# Mutating a minibinder against a bacterial ATP-dependent zinc protease

The target is a bacterial ATP-dependent zinc protease, or possibly one domain of it.

Target sequence: MSEHHPRVMPVIGWREWVALPELGIPAIKAKIDTGARTSALHAVDLERFTRRGVDWVRFCVHPHQRDIESSVIAEAEVIDERIIRNSGGHSESRPVIAAVALLGAESLEIELTLTNRALMGFRMLLGREAVRHRFLVDPGASYFHREGPGAGKRGAKKRKKRRAPPRPRVEEEEE

Starting binder: QKTRAERIAEQFYRNYKINAKAKGEKDLMTRKEFLQYLKDRYKSASPALRSLYSRFIKYFKKLLQ

All structures and outcomes described here were predicted by computation, and none was measured in an experiment.

## Trial 1: N15G

N15, in the binder's first helix, hydrogen-bonded to the backbone of target E22 and E75 and rested against A74. With glycine in its place, the modelled interface deteriorated, and the binder could not be placed reliably. Glycine has no side chain to bridge those two stretches of backbone, and its flexibility may also have weakened the helix.

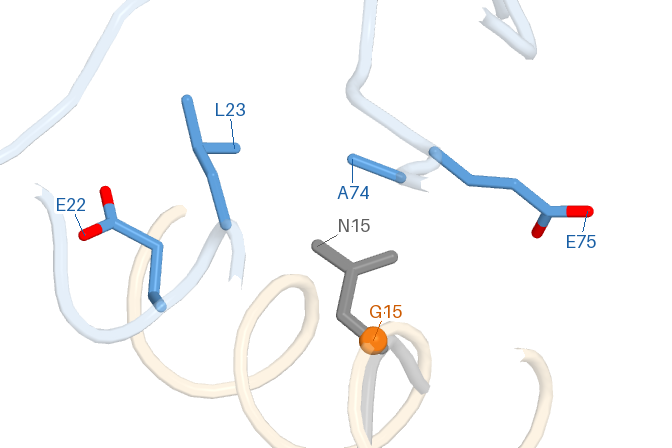
N15G near target E22, L23, A74 and E75, with the old side chain in gray, the new residue in orange and the target in blue. The close-ups each come from a single predicted structure, whose polar contacts are dashed; the text follows the consensus of the predictions, so the two can differ.

## Trial 2: I8Y and F12I

In helix 1 of the starting design, still the reference, I8 lay against target E22, A98, A99 and V100, and F12 against P21 and E22. The double mutant underperformed in silico. Both new side chains only grazed E22, and although binder F56 reached that residue, binder R4 lost target A98 and E111. Tyrosine may have been too bulky for the site, but the two mutations' effects could not be separated.

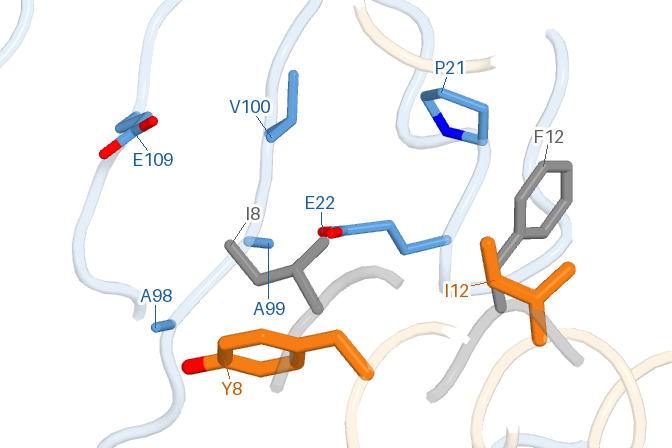
I8Y and F12I beside target P21, E22, A98, A99 and V100.

## Trial 3: R14K and R55L

Binder R14, in helix 1, formed a salt bridge with target E75 and touched W56 and the similarly charged R51. Binder R55, in helix 3, paired with target E109. Replacing both was expected to reduce affinity sharply, and no dependable binding arrangement emerged. Leucine cannot form a salt bridge, while lysine keeps the charge but lacks arginine's flat guanidinium group, so either change could have contributed.

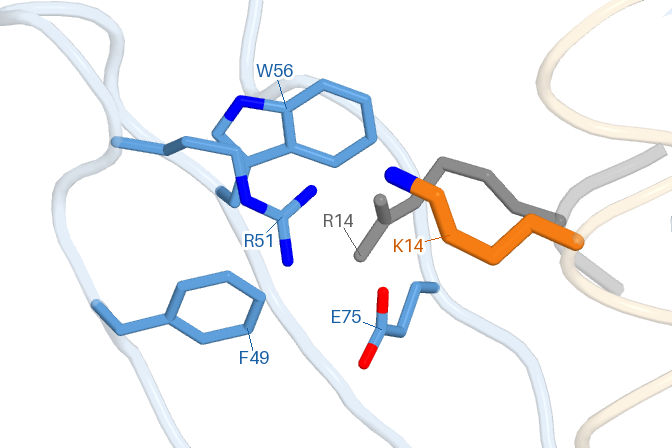
R14K with target F49, R51, W56 and E75.

## Trial 4: R7W

R7, in the binder's first helix, lay against target E77 and formed a salt bridge with it. The tryptophan variant underperformed the reference in silico. Its ring made only marginal contact with E77, and binder R4 again let go of target A98 and E111. A large neutral ring was probably a poor partner for the carboxylate.

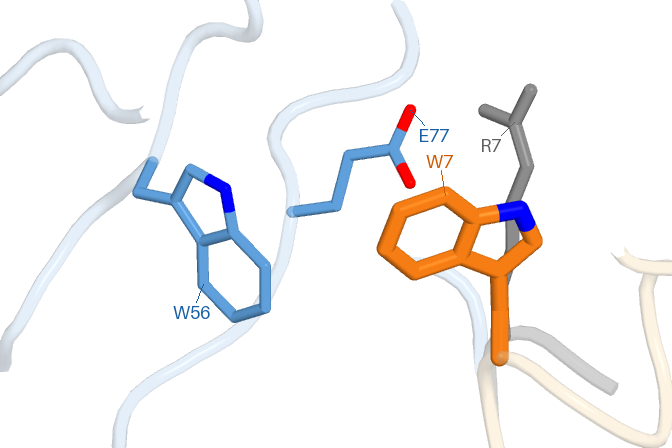
R7W near target W56 and E77.

## Trial 5: R14L and N19L

This trial put leucines at binder R14, the partner of target E75, and at N19, which hydrogen-bonded to the backbone of target I73 from farther along helix 1. The modelled interface deteriorated severely, leaving the binder's position uncertain. Leucine can supply neither polar interaction, a plausible cause, although neither mutation was tested alone.

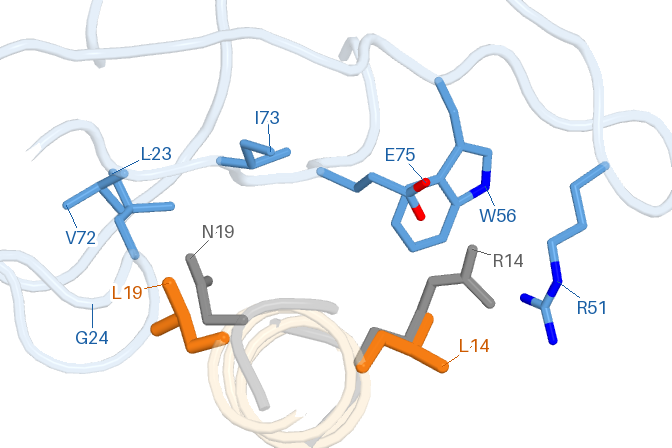
R14L and N19L laid onto the earlier design's pose, near target R51, W56, I73 and E75.

## Trial 6: N19F and L52A

Binder N19 held the backbone of target I73, while L52, in helix 3, nestled against target P21 and V100. Together, the mutations were expected to reduce affinity greatly, and the complex was not predicted with confidence. The pair presumably sacrificed a hydrogen bond on one helix and hydrophobic contact on the other.

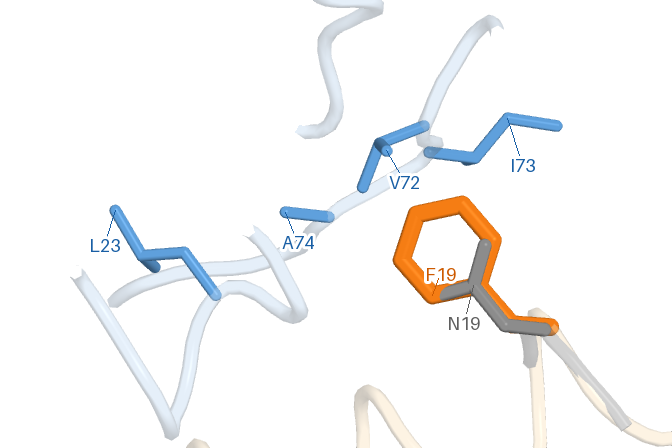
N19F laid onto the earlier design's pose, beside target L23, V72, I73 and A74.

## Trial 7: F12L

The ring of binder F12 sat against target P21 and E22. With leucine there, the design underperformed in silico and had no reliable placement. The branched side chain may have fitted this surface poorly, but there were no trustworthy contacts to confirm it.

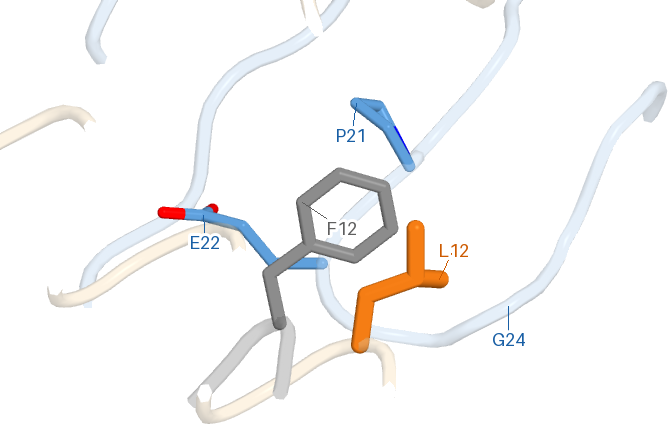
F12L near target P21, E22 and G24.

## Trial 8: Q11H and I18Y

In helix 1, binder Q11 touched target W56 and A76 and hydrogen-bonded to the backbone of E77 and A98. Binder I18 leaned on target I73 and E75. A large deterioration of the modelled interface followed, with no well-defined complex. Two rigid rings may have been hard to accommodate against the target's strand, though either could have been responsible.

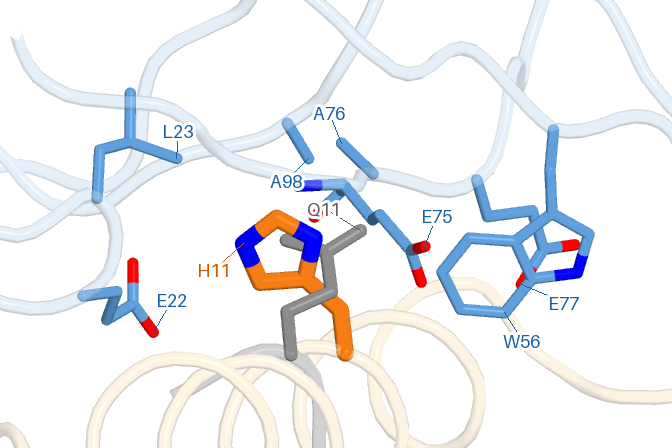
Q11H among target E22, W56, A76, E77 and A98.

## Trial 9: R7D and R14S

Binder R7 and R14 formed salt bridges with target E77 and E75, respectively. Exchanging both was expected to reduce affinity. D7 made no lasting contact, S14 merely brushed E75, and binder R4 lost target A98 and E111. The likely explanation was electrostatic, since two positive charges had been removed and a negative one added opposite an acidic strand.

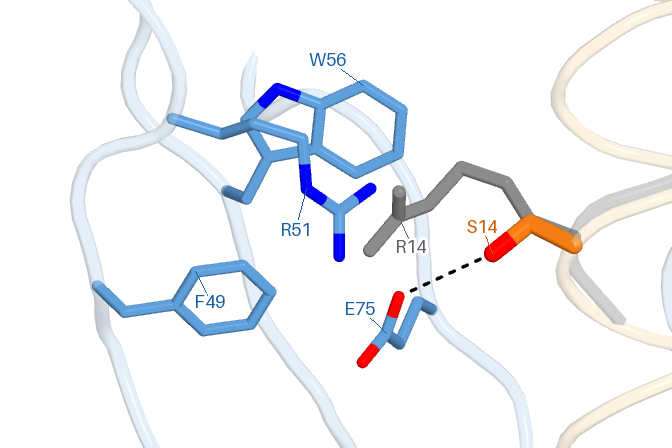
R14S with target F49, R51, W56 and E75.

## Trial 10: Q11N

This mutation took one methylene from binder Q11, which touched target W56 and A76 and bonded to the backbone of E77 and A98. The modelled interface improved greatly, and the variant became the reference.

N11 gave up those contacts and hydrogen-bonded to target E22. Binder R4 switched its salt bridge from target E111 to E109, binder R14 and N19 settled against target E75 and I73, and binder R7 no longer lay against target E77. The shorter amide probably let helix 1 seat itself differently, spreading the effect of a small change along the helix.

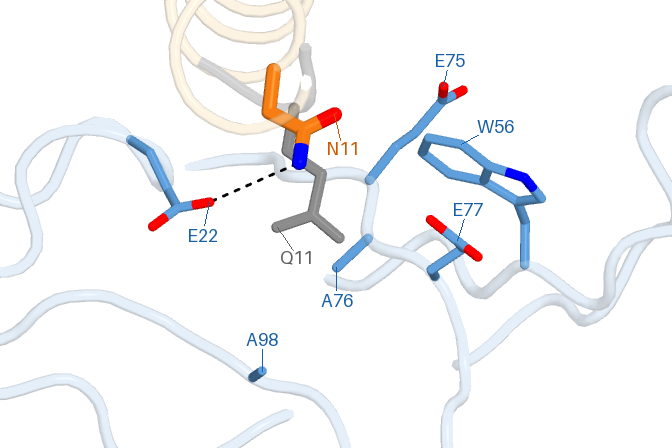
Q11N among target E22, W56, A76, E77 and A98.

## Trial 11: N19D and A48G

In the new reference, binder N19 both touched target I73 and bonded to its backbone, while A48, in helix 3, met the target's loop residue A105. The double mutant underperformed badly in silico, and its placement was unreliable. Aspartate resembles asparagine in shape but cannot donate a side-chain hydrogen bond, and glycine removes a methyl contact and can loosen a helix. Either might account for the loss.

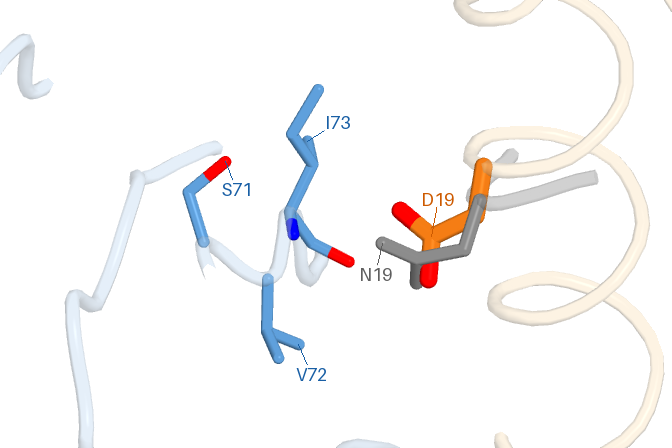
N19D laid onto the earlier design's pose, near target S71, V72 and I73.

## Trial 12: F56W

Binder F56, in helix 3, had no persistent contact with the target. Enlarging it to tryptophan was expected to reduce affinity. The new ring skimmed target P21 and E22. Binder N11 gained contact with the target's own W56 and binder L52 with target L102, while binder N19 no longer rested against target I73. These mixed changes did not clearly explain the result.

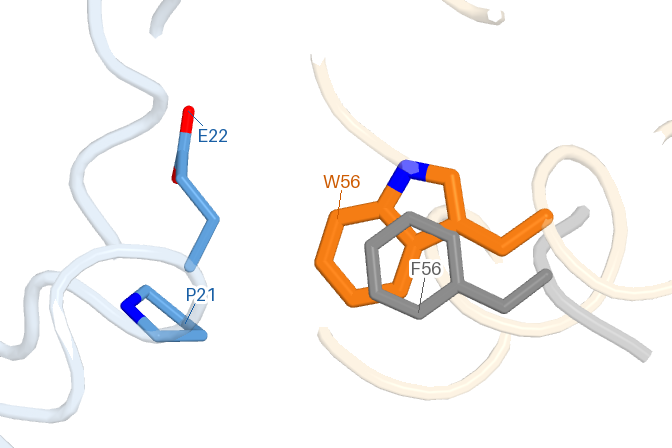
F56W beside target P21 and E22.

## Trial 13: S51K and F56W

Here the same tryptophan was combined with a lysine at binder S51, another helix 3 residue that stood clear of the target. The modelled interface was essentially unchanged in quality, and the Q11N design remained the reference.

The tryptophan now rested on target P21. Binder N11 touched target W56 and bonded to the backbone of E75, and binder L52 reached target L102. Comparison with trial 12 suggested that S51K offset the cost of F56W, perhaps indirectly, since K51 made no steady contact itself.

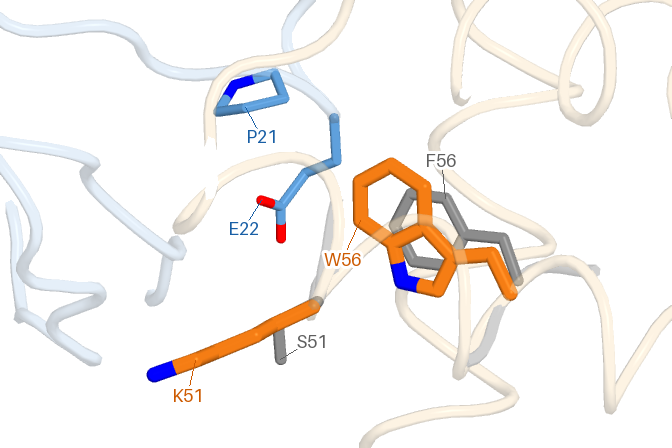
S51K and F56W, with target P21 and E22.

## Trial 14: R4Y and N11L

Binder R4, early in helix 1, paired with target E109 and hydrogen-bonded to the backbone of A98, while binder N11 bonded to target E22. The variant fell far short of the reference in silico.

Y4 lay against target A98, V100 and E109 and bonded to the backbone of A99. L11 touched target E22, W56 and A76, and binder L49 lost target P21. The added nonpolar contact apparently could not make up for the missing salt bridge and E22 hydrogen bond, though the share of each mutation was unknown.

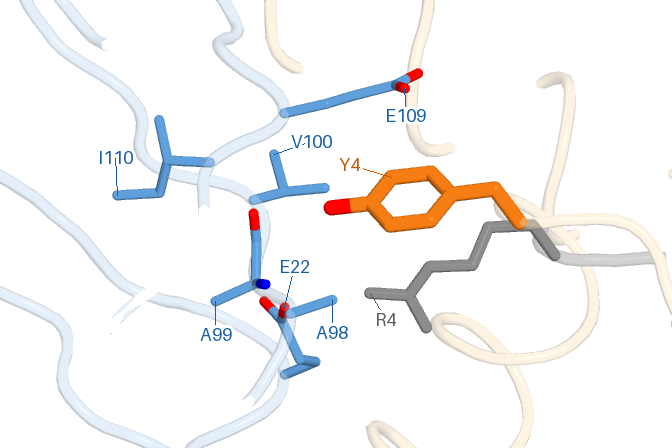
R4Y near target A98, A99, V100 and E109.

## Trial 15: A48N

The methyl group of binder A48 touched target A105. With asparagine there, the modelled interface deteriorated markedly. N48 only brushed target A105, E106 and S107. Binder I8 regained target A98 and A99, and binder R55 paired with E109, but binder R4 lost its salt bridge, and N19 and L49 lost their nonpolar contacts with target I73 and P21. A larger polar group against the loop probably shifted the whole binder.

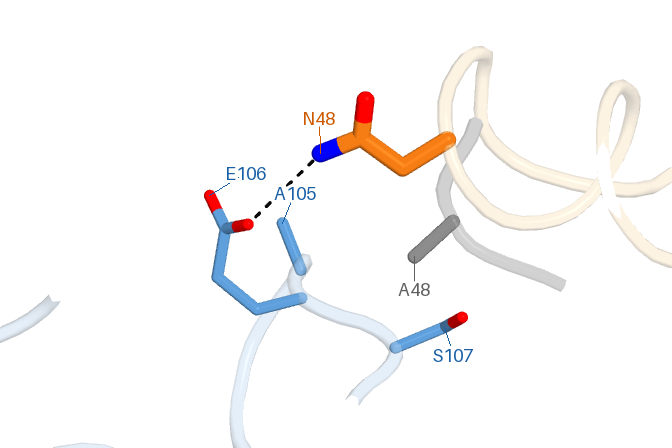
A48N near target A105, E106 and S107, with the old binder laid onto the new pose.

## Trial 16: R14F and L49E

Binder R14 rested against target W56 and E75, close to R51, and binder L49, in helix 3, covered target P21 and L102. This pair was expected to reduce affinity substantially. F14 kept only a glancing contact with R51, while E49 retained L102 but lost P21. Phenylalanine removed a positive charge beside E75 and glutamate put a negative one on a nonpolar patch, so both may have been costly.

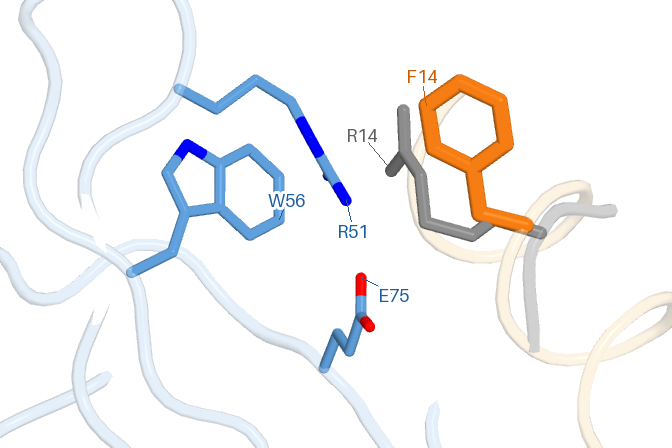
R14F with target R51, W56 and E75.

## Trial 17: L49E

This trial changed only binder L49, the leucine against target P21 and L102. The single mutant underperformed in silico, though less severely than the preceding pair. E49 again touched L102 without P21, consistent with a charged group suiting this hydrophobic patch poorly. The comparison also implied that R14F had added a penalty of its own.

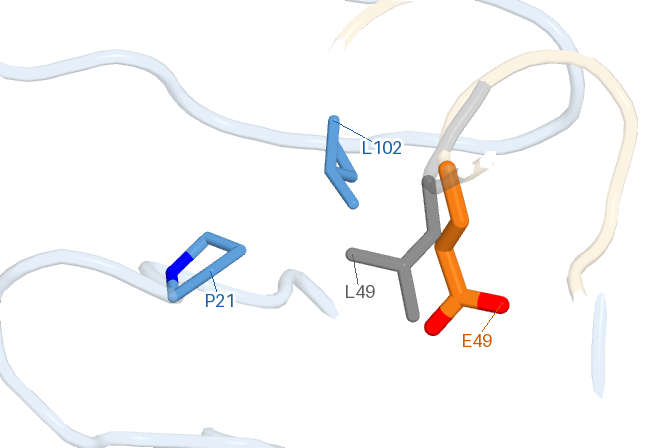
L49E beside target P21 and L102.

## Trial 18: R4K and R14D

Binder R4 engaged target E109 and the backbone of A98, and binder R14 lay on target W56 and E75. With lysine and aspartate in their places, the modelled interface deteriorated sharply. K4 preserved the salt bridge but not the backbone bond, D14 lost its hold on the target, and binder L49 slipped off target P21. Repulsion between D14 and E75 was plausible, but R4K may also have contributed.

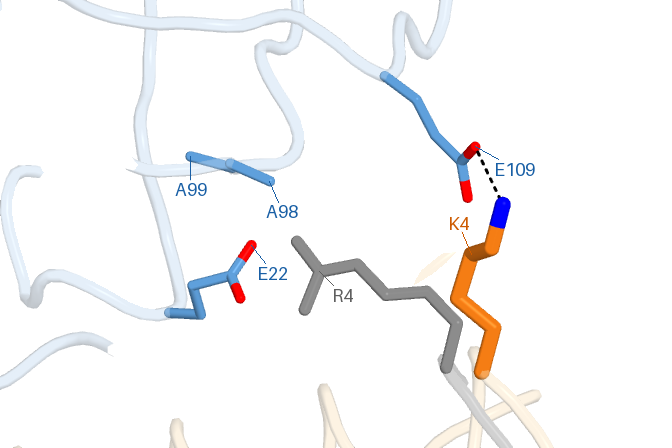
R4K near target E22, A98, A99 and E109.

## Trial 19: I8Q and F12A

In the reference, binder I8 touched target E22, and F12, a helical turn away, touched P21 and E22. The double mutant outperformed the reference in silico and replaced it. Q8 lay against both E22 and V100, whereas A12 scarcely reached E22. Glutamine may have suited this partly polar surface, and alanine may have made room for helix 1, but neither was tested alone. Despite the result of F12L, an aromatic ring at position 12 was evidently dispensable in this setting.

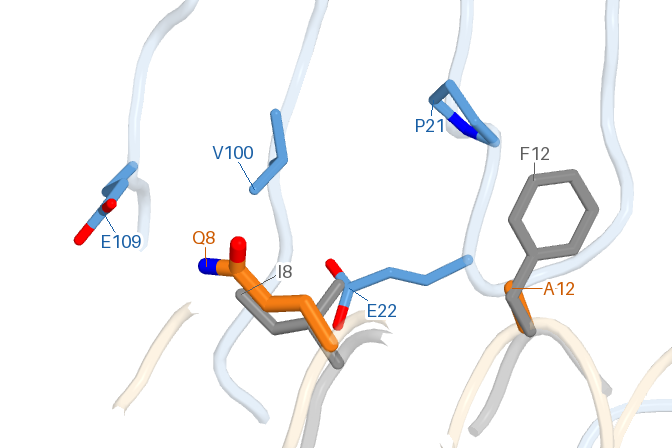
I8Q and F12A with target P21, E22, V100 and E109.

## The final design

The best design carried I8Q, Q11N and F12A. It far outperformed the starting binder in silico, and its interface was predicted with confidence.

Final binder: QKTRAERQAENAYRNYKINAKAKGEKDLMTRKEFLQYLKDRYKSASPALRSLYSRFIKYFKKLLQ

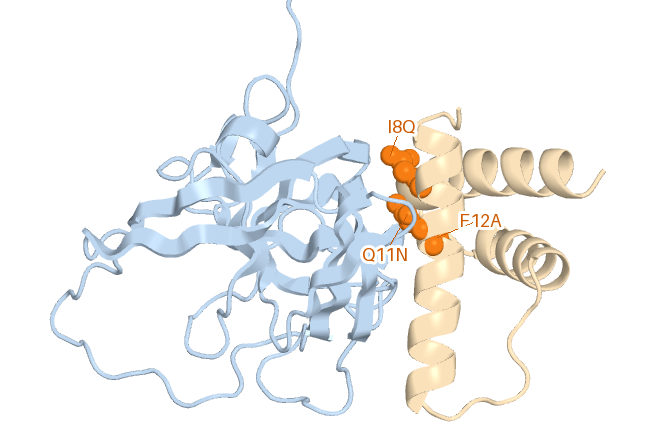
The final complex, with the target in pale blue, the binder in pale orange and the side chains that differ from the start as orange spheres.

## What the predictions favor

On binder helix 1, the predictions favor asparagines for hydrogen bonding: N11 to target E22, N15 to the backbone of E22 and E75, and N19 to the backbone of I73. Position 11 gave the clearest gain from a single mutation. Binder I18 adds nonpolar contact with target I73 and E75, and Q8 with a small A12 is favored as a pair.

The target's acidic residues appear to suit arginine, with binder R4 facing E109 and R14 lying against E75 and W56. Every variant that replaced R14 underperformed in silico, although each also carried a second mutation. Binder R7 was better kept in the starting design but was not among the final contacts.

On helix 3, the predictions favor a small alanine at 48 against target A105, and leucines at 49 and 52 over the hydrophobic patch of target P21, V100 and L102. They argue against glycine at 15, a larger polar residue at 48, a negative charge at 49, and trading the polar contacts of helix 1 for hydrophobic bulk.